The starting design is a nanobody, modelled against strands, loops and a helix of a YtkA-like domain-containing protein from Bacillales.

Target: MLTLQLLQGQQNKQLFHFWGGTPEKTEQLFTKQVKVIGTSKGNGKTVTAFESSISVPNEEIVKPPHHYAESVGYLILPSKGIWKLDVYIEDKLFGSIIVDVQEK

Starting nanobody: QVQLQESGGGLVQPGGSLRLSCAASGSISGIIATGWYRQDPGKGRELVALIRLNGTTRYAGSVKGRFTISRDNAKNTVYLEMSSLKPEDTAVYYCNAERQRHWDDVNNFWGQGTQVTVSS

Structure prediction before any mutation:
Amino acid sequence: MLTLQLLQGQQNKQLFHFWGGTPEKTEQLFTKQVKVIGTSKGNGKTVTAFESSISVPNEEIVKPPHHYAESVGYLILPSKGIWKLDVYIEDKLFGSIIVDVQEK
Amino acid sequence: QVQLQESGGGLVQPGGSLRLSCAASGSISGIIATGWYRQDPGKGRELVALIRLNGTTRYAGSVKGRFTISRDNAKNTVYLEMSSLKPEDTAVYYCNAERQRHWDDVNNFWGQGTQVTVSS
């Protein structure tokens, strides 16, 4: 579950953590492209809400036990309401989350 | 920007050794990790070895014990020492550098690739 407040139309800084099942599989995610496709529950509109790469974590801030990969960027959704976010890594669906976008 | 120049690839017999070099130039301040990836035609790039800013190294399971990554900071160069080479190590090897200046300024830079062919 995302802990960030999402505001309509605003660039919302977002950090995604990825776990690939083992440390080795997680490390194979480094440099891969993440694309998040948002679908509005209200009108079915789809948008590309987030696009970034998967990064090597900064070791000064990564605490044990850690074999997570990270992707940081801006998450932008154009209207308020409930959105389904489908997360793709290199065009393969990795997972989905539901978010509630607030009016600004 | 960051330019990465790879060298050291070539044709080698099974059991042989090669040393790959990746020299970084340009706007290299902020590089937090440099690594080697390899790719077969039609497939994605797979991580081979990575060295982080603090010197921590990581290796793919298939190369542990055979490959060693190291860094010479004075030359801004990262090396991959490859030994006990097998035909399955045949691939184009790419150097990658990840630069992070700020939380929202993360970039990946790639070299042109250098071919490694392990064949008798």
């Amino acid at each position: 579950m995302l802990t960030l407040q999402l505001l309509q139309g605003q660039q919302n800084k977002q950090l995604f953590h990825f776990w690939g099942g083992t440390p080795e599989k997680t490390e194979q995610l480094f440099t891969k492209q993440v694309k998040v496709i948002g679908t509005s529950k209200g009108n079915g509109k789809t948008v590309t809400a987030f696009e970034s790469s998967i990064s090597v974590p900064n070791e000064e801030i990564v605490k044990p036990p850690h074999h997570y990969a990270e992707s940081v960027g801006y998450l932008i959704l154009p209207s308020k309401g409930i959105w389904k976010l489908d997360v793709y890594i290199e065009d393969k669906l990795f997972g989905s989350i539901i978010v509630d976008v607030q009016e600004k | 920007q960051v330019q990465l120049q790879e060298s050291g690839g070539g044709l080698v017999q099974p059991g042989g050794s090669l040393r790959l070099s990746c020299a970084a130039s340009g706007s290299i301040s902020g590089i937090i990790a440099t690594g080697w990836y390899r790719q077969d035609p039609g497939k994605g790039r797979e991580l081979v070895a990575l060295i982080r800013l603090n010197g921590t190294t990581r290796y793919a399971g298939s190369v542990k014990g055979r490959f060693t990554i190291s860094r010479d900071n004075a030359k801004n160069t990262v090396y991959l020492e490859m030994s006990s080479l097998k035909p399955e190590d045949t691939a184009v090897y790419y150097c990658n550098a990840e630069r992070q200046r700020h939380w929202d300024d993360v970039n990946n830079f790639w070299g042109q690739g250098t071919q490694v062919t392990v064949s008798s």

Numbering is sequential along each chain, rather than by an antibody scheme. The binder's CDR2 loop meets target Val56 and Glu59, CDR3 lies against target strands, and the framework touches target Glu27 and Thr31. All structures and effects of edits here are computed, not measured. Each mutant edits the parent sequence, the best binder so far.

Would asparagine 96 to aspartate with glutamate 98 to aspartate hurt binding? Yes, it is predicted to. Binder Glu98 hydrogen-bonds to target Ser55 and the Val56 backbone, while Asn96 only grazes target Thr31. The shorter aspartate at 98 may not reach, though the mutant has no reliable placement to confirm this.

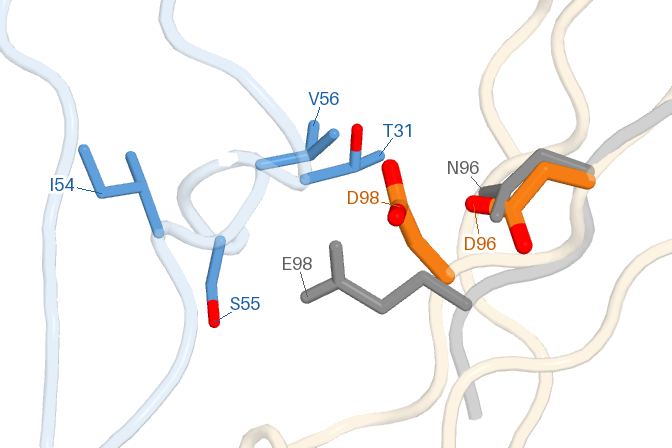
Both aspartate edits overlaid on the parent's pose near target Thr31, Ser55 and Val56, with old side chains gray, new ones orange and target residues blue. The close-ups each come from a single predicted structure, whose polar contacts are dashed; the discussion ignores those that don't recur across predictions.

True or false: alanine 33 to phenylalanine with asparagine 54 to tyrosine weakens binding. True, in the prediction. Binder Ala33 rests against target Val56, and Asn54 hydrogen-bonds to target Glu59. Bulky rings could crowd either site, but the new position is uncertain.

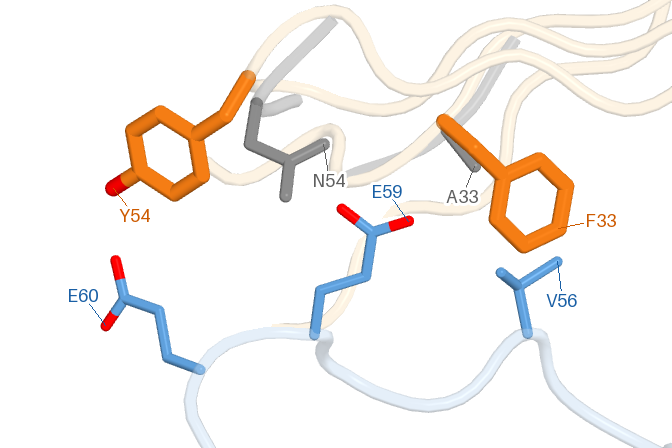
Alanine 33 to phenylalanine and asparagine 54 to tyrosine, overlaid on the parent's pose near target Val56 and Glu59.

Is changing asparagine 96 to phenylalanine and tryptophan 103 to phenylalanine harmful or helpful? Harmful, the model suggests. Binder Trp103 spreads across target Lys13, Val72 and Tyr74. A smaller ring may cover less, or the ring at 96 may crowd target Thr31; the mutant docks too uncertainly to tell.

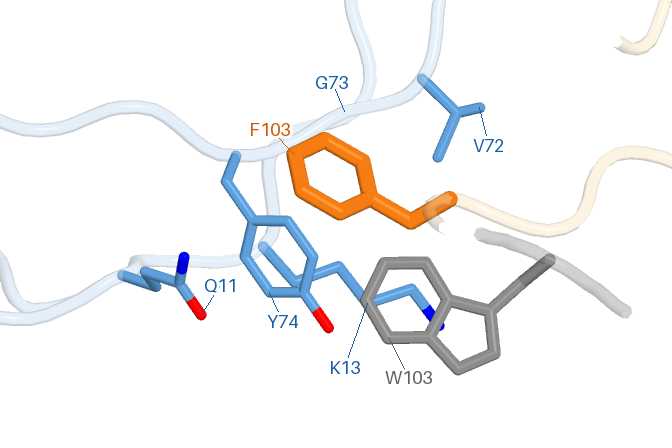
Tryptophan 103 to phenylalanine, overlaid on the parent's pose near target Lys13, Val72 and Tyr74.

In which direction do arginine 52 to glycine and asparagine 96 to threonine push predicted binding? Downward, with no dependable pose. Binder Arg52 leans on target Val56 and forms a salt bridge with Glu59. Glycine can do neither, although the edit at 96 may also matter.

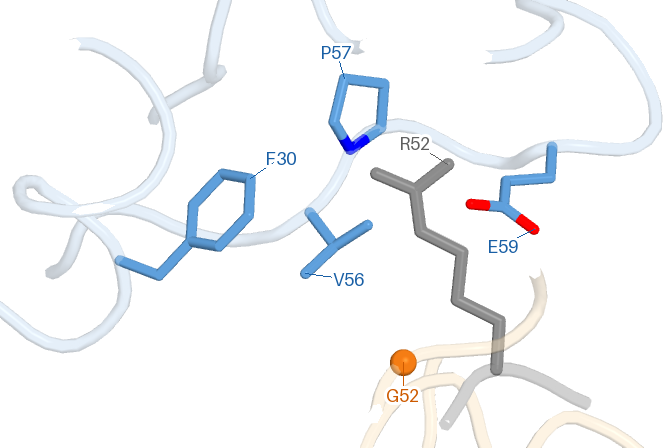
Arginine 52 to glycine near target Val56 and Glu59.

Would asparagine 54 to arginine with aspartate 105 to serine hurt? No, it should actually help, by prediction. Binder Asn54 bonds only to target Glu59, whereas Arg54 lies against it, makes a backbone hydrogen bond and pairs with target Glu60. Positive charge plausibly suits this acidic loop. Neither residue at binder 105 makes lasting contact. This mutant becomes the parent sequence.

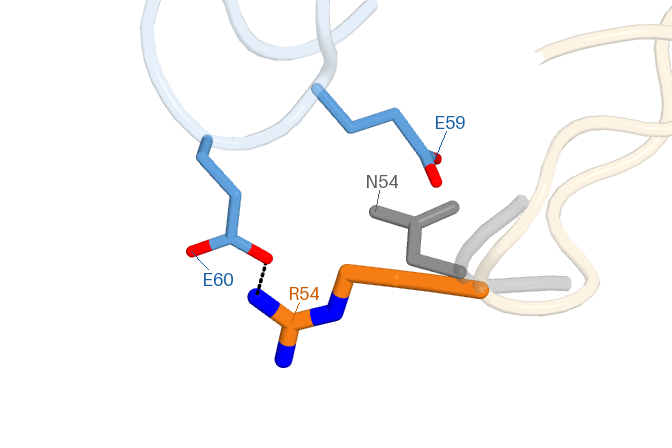
Asparagine 54 to arginine beside target Glu59 and Glu60.

True or false: arginine 54 to leucine with tryptophan 103 to tyrosine makes a weaker binder. True, as modelled, and its placement is unclear. Leucine cannot form the salt bridge to target Glu60, and tyrosine offers less surface where tryptophan now covers target Lys13, Gln14 and Leu15.

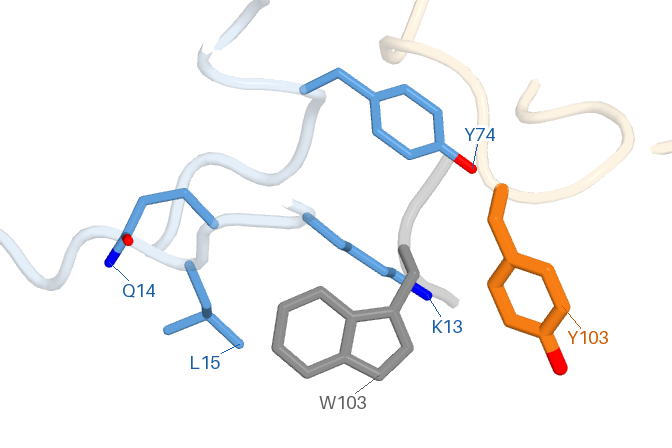
Tryptophan 103 to tyrosine near target Lys13, Gln14 and Leu15.

Are arginine 52 to threonine and arginine 101 to threonine harmful or helpful together? Very harmful, the prediction says. In the parent sequence, Arg52 touches target Val56 and Glu59 and hydrogen-bonds to His66 and the Pro57 backbone; binder Arg101 has no stable partner. Without a trustworthy mutant pose, neither edit can be singled out.

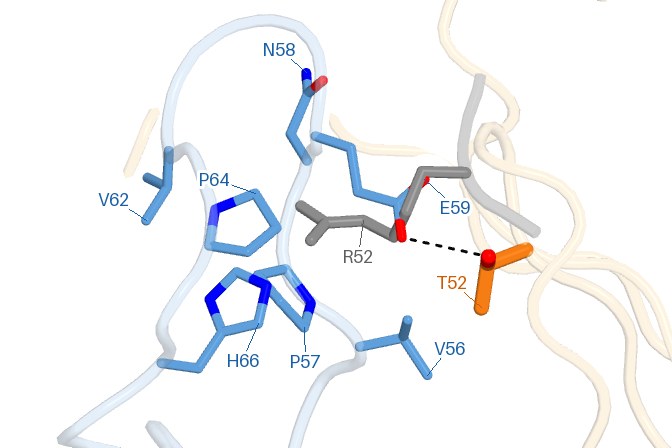
Arginine 52 to threonine near target Val56, Pro57, Glu59 and His66.

Which way do arginine 54 to asparagine, glutamate 98 to glutamine and histidine 102 to glycine push computed binding? Upward. Binder Gln98 hydrogen-bonds to the backbone of target Ile54 as well as Val56, plausibly because an amide can donate bonds as well as accept them. Gly102 only brushes the target, but may let CDR3 settle, as binder Gln100 gains contact with target Val72. Asn54 gives up the salt bridge to target Glu60. All three edits enter the parent sequence.

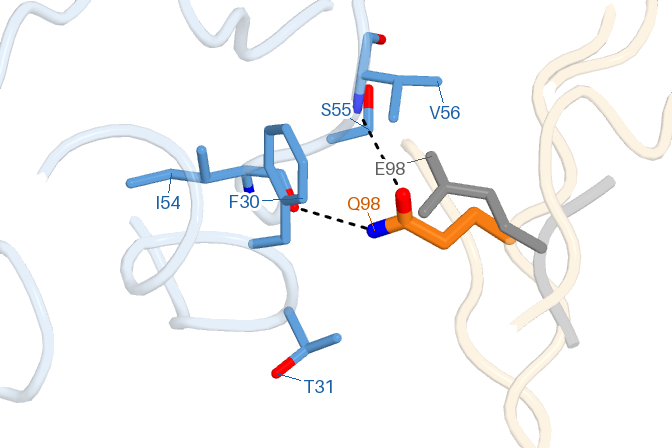
Glutamate 98 to glutamine beside target Ile54, Ser55 and Val56.

Would tryptophan 103 to alanine with valine 106 to leucine hurt? Yes, predicted binding falls sharply. Tryptophan's broad contact, including target Leu15, Ile61 and Tyr74, shrinks to a graze of Lys13 and Val72. Binder Leu106 still touches target Ser55 but loses valine's backbone hydrogen bonds to target Ser52 and Ser53.

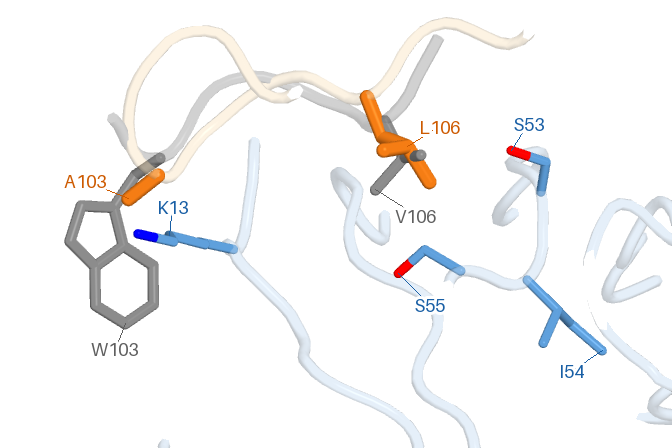
Tryptophan 103 to alanine and valine 106 to leucine near target Lys13 and Ser55, with the parent overlaid on the mutant's pose.

True or false: alanine 33 to arginine, serine 105 to leucine and asparagine 108 to isoleucine weaken binding. True, and greatly, in a prediction with no settled pose. Arginine brings bulk and charge against hydrophobic target Val56. The other edits remove hydroxyl and amide groups from residues that bond to the target's Glu51 backbone and Ser53, respectively.

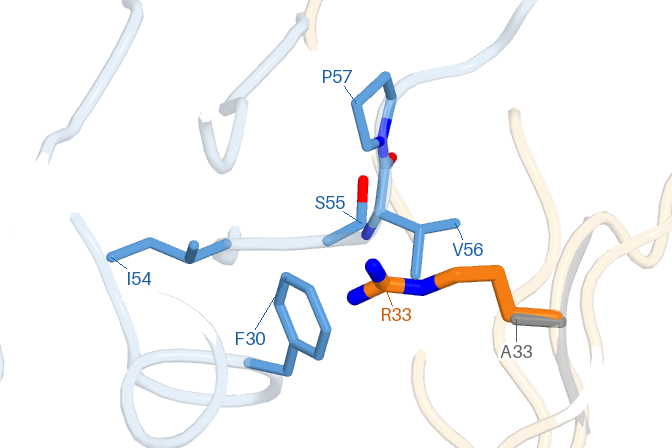
Alanine 33 to arginine, overlaid on the parent's pose near target Phe30 and Val56.

Is isoleucine 28 to threonine with asparagine 54 to arginine harmful or helpful? Helpful, according to the model. Binder position 28 has no steady contact either way. Arg54 restores the salt bridge to target Glu60, and neighbouring Leu53 joins in against target Glu59 and Glu60, again suggesting that arginine suits this loop. Both edits pass into the parent sequence.

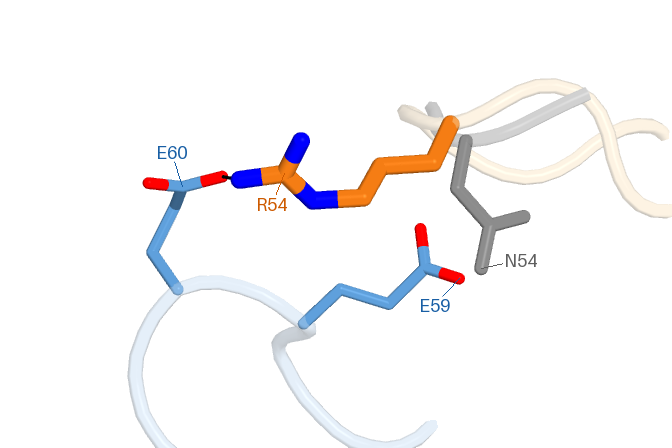
Asparagine 54 to arginine next to target Glu59 and Glu60.

Where do alanine 33 to isoleucine and aspartate 104 to leucine send predicted binding? Steeply downward, with no clear docking. Binder Asp104 only skims target Val72 to Tyr74, while Ala33 already meets target Val56, perhaps leaving little room for a branched side chain.

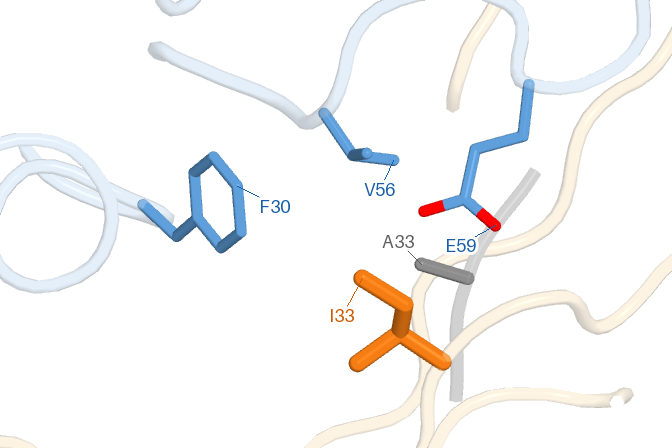
Alanine 33 to isoleucine near target Phe30, Val56 and Glu59.

Would glutamine 98 to tyrosine with tryptophan 103 to asparagine hurt? Yes, it is predicted to hurt badly, and the pose becomes unreliable. The mutant gives up both the amide that bonds to the target's Ile54 and Val56 backbone and the large ring spanning target Leu15 and Tyr74.

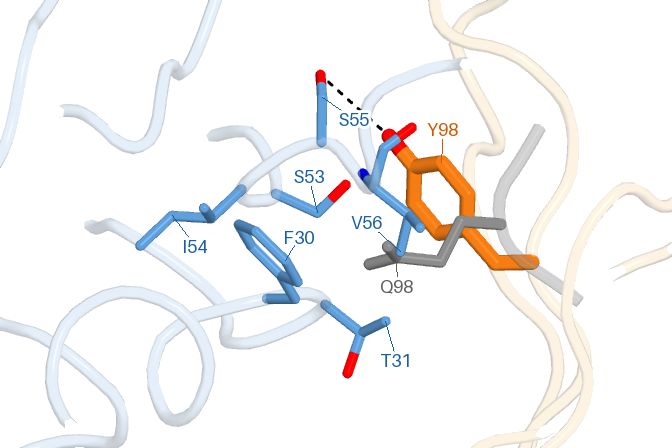
Glutamine 98 to tyrosine near target Ile54, Ser55 and Val56.

True or false: alanine 33 to isoleucine with threonine 56 to asparagine makes a weaker binder. True, much weaker as computed. Binder Ile33 still touches target Val56, while Asn56 loses threonine's faint contact with target Glu59. Binder Leu47 and Leu53 lose backbone hydrogen bonds to target Gln28 and Glu59, so extra bulk at 33 may be shifting the interface.

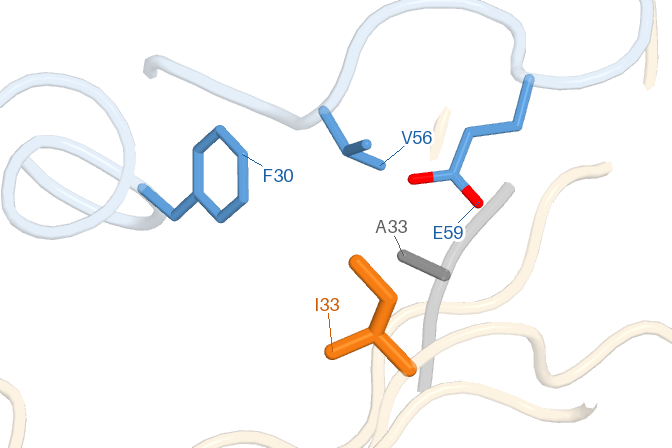
Alanine 33 to isoleucine beside target Phe30, Val56 and Glu59.

Is isoleucine 32 to proline with glycine 102 to leucine harmful or helpful? Harmful, by prediction. Binder Pro32 loses isoleucine's contact with target Val56 and Asn58, and Leu102, like glycine, finds no steady partner. CDR2 gains contacts with target Pro65 and His66 but loses backbone hydrogen bonds to target Glu59.

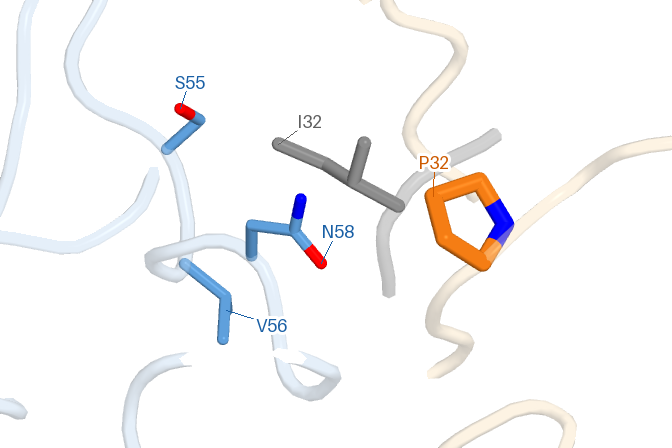
Isoleucine 32 to proline near target Ser55, Val56 and Asn58.

In which direction do leucine 50 to lysine, serine 105 to arginine and valine 106 to tyrosine push modelled binding? Far downward, without a convincing pose. Lysine brings charge to hydrophobic target Phe30 and Val56. The other two edits may crowd the target strand from Glu51 to Ser55, which binder Ser105 and Val106 follow closely.

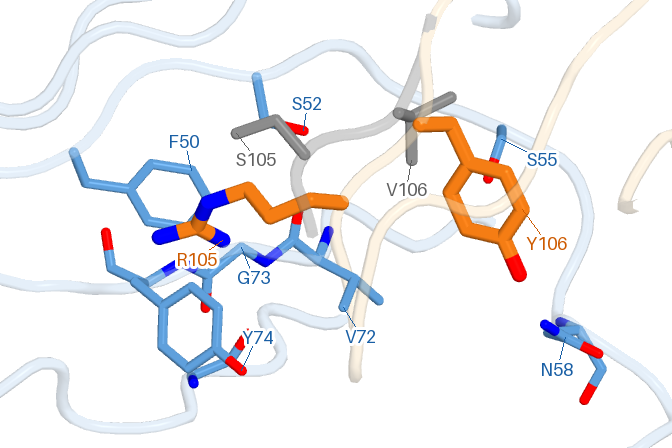
Serine 105 to arginine and valine 106 to tyrosine, overlaid on the parent's pose near target Ser52 and Ser55.

Would arginine 52 to threonine with serine 105 to proline hurt? No, it is actually predicted to help. Binder Thr52 replaces the salt bridge to target Glu59 with a hydrogen bond, while binder Arg58 gains a salt bridge to target Glu24. Pro105 loses serine's bond to target Glu51 but stays against target Ser52, perhaps stiffening CDR3. Thr52 also appeared in a much poorer mutant, so its effect probably depends on the surrounding sequence. Both edits are kept.

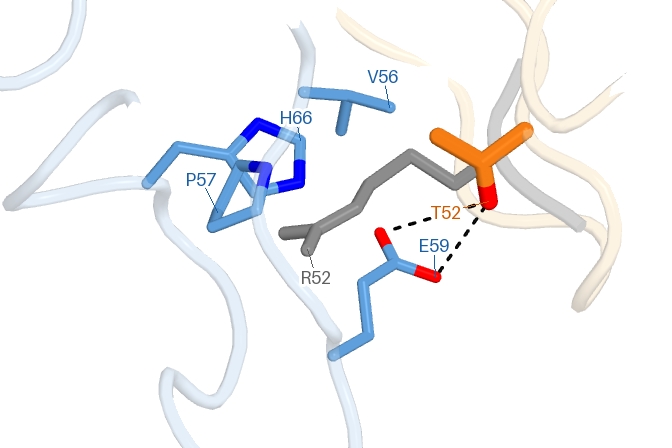
Arginine 52 to threonine near target Val56, Pro57 and Glu59.

This mutant is the best overall, with far better predicted binding than the start and a moderately confident interface. It carries Thr28, Thr52, Arg54, Gln98, Gly102 and Pro105.

Final nanobody: QVQLQESGGGLVQPGGSLRLSCAASGSTSGIIATGWYRQDPGKGRELVALITLRGTTRYAGSVKGRFTISRDNAKNTVYLEMSSLKPEDTAVYYCNAQRQRGWDPVNNFWGQGTQVTVSS

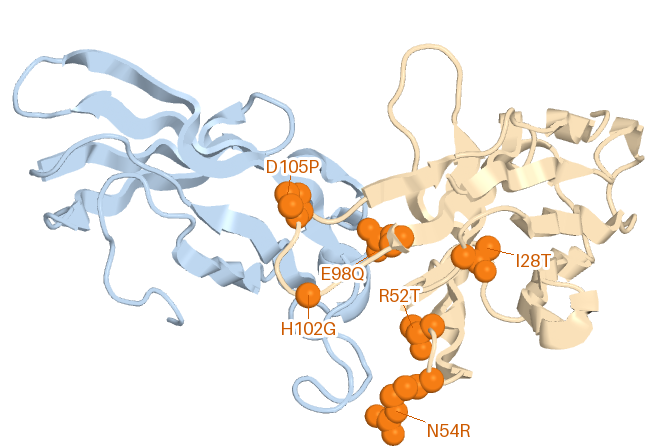
The final complex, with target pale blue, binder pale orange and side chains differing from the start as orange spheres.

Since edits always came in groups, the lessons for single positions are inferences. The predictions favor a large aromatic, Trp103, over target Lys13 to Leu15, Val72 and Tyr74, and an amide, Gln98, bonding to the target's Ile54 and Val56 backbone. Around target Val56 and Phe30 they favor nonpolar binder residues: Ile32, a small Ala33 and Leu50. The target's acidic Glu59 and Glu60 suit hydrogen-bond donors or positive charge, here binder Thr52, Arg54 and Thr56, while binder Arg58 and Lys64 meet the acidic target helix. Compact Pro105 and Val106 follow the target's serine-rich strand, and binder Tyr37, Asn108 and Trp110 surround target Thr31. The predictions argue against enlarging binder position 33, shrinking 103, putting charge at 50 or placing bulky side chains at 105 and 106.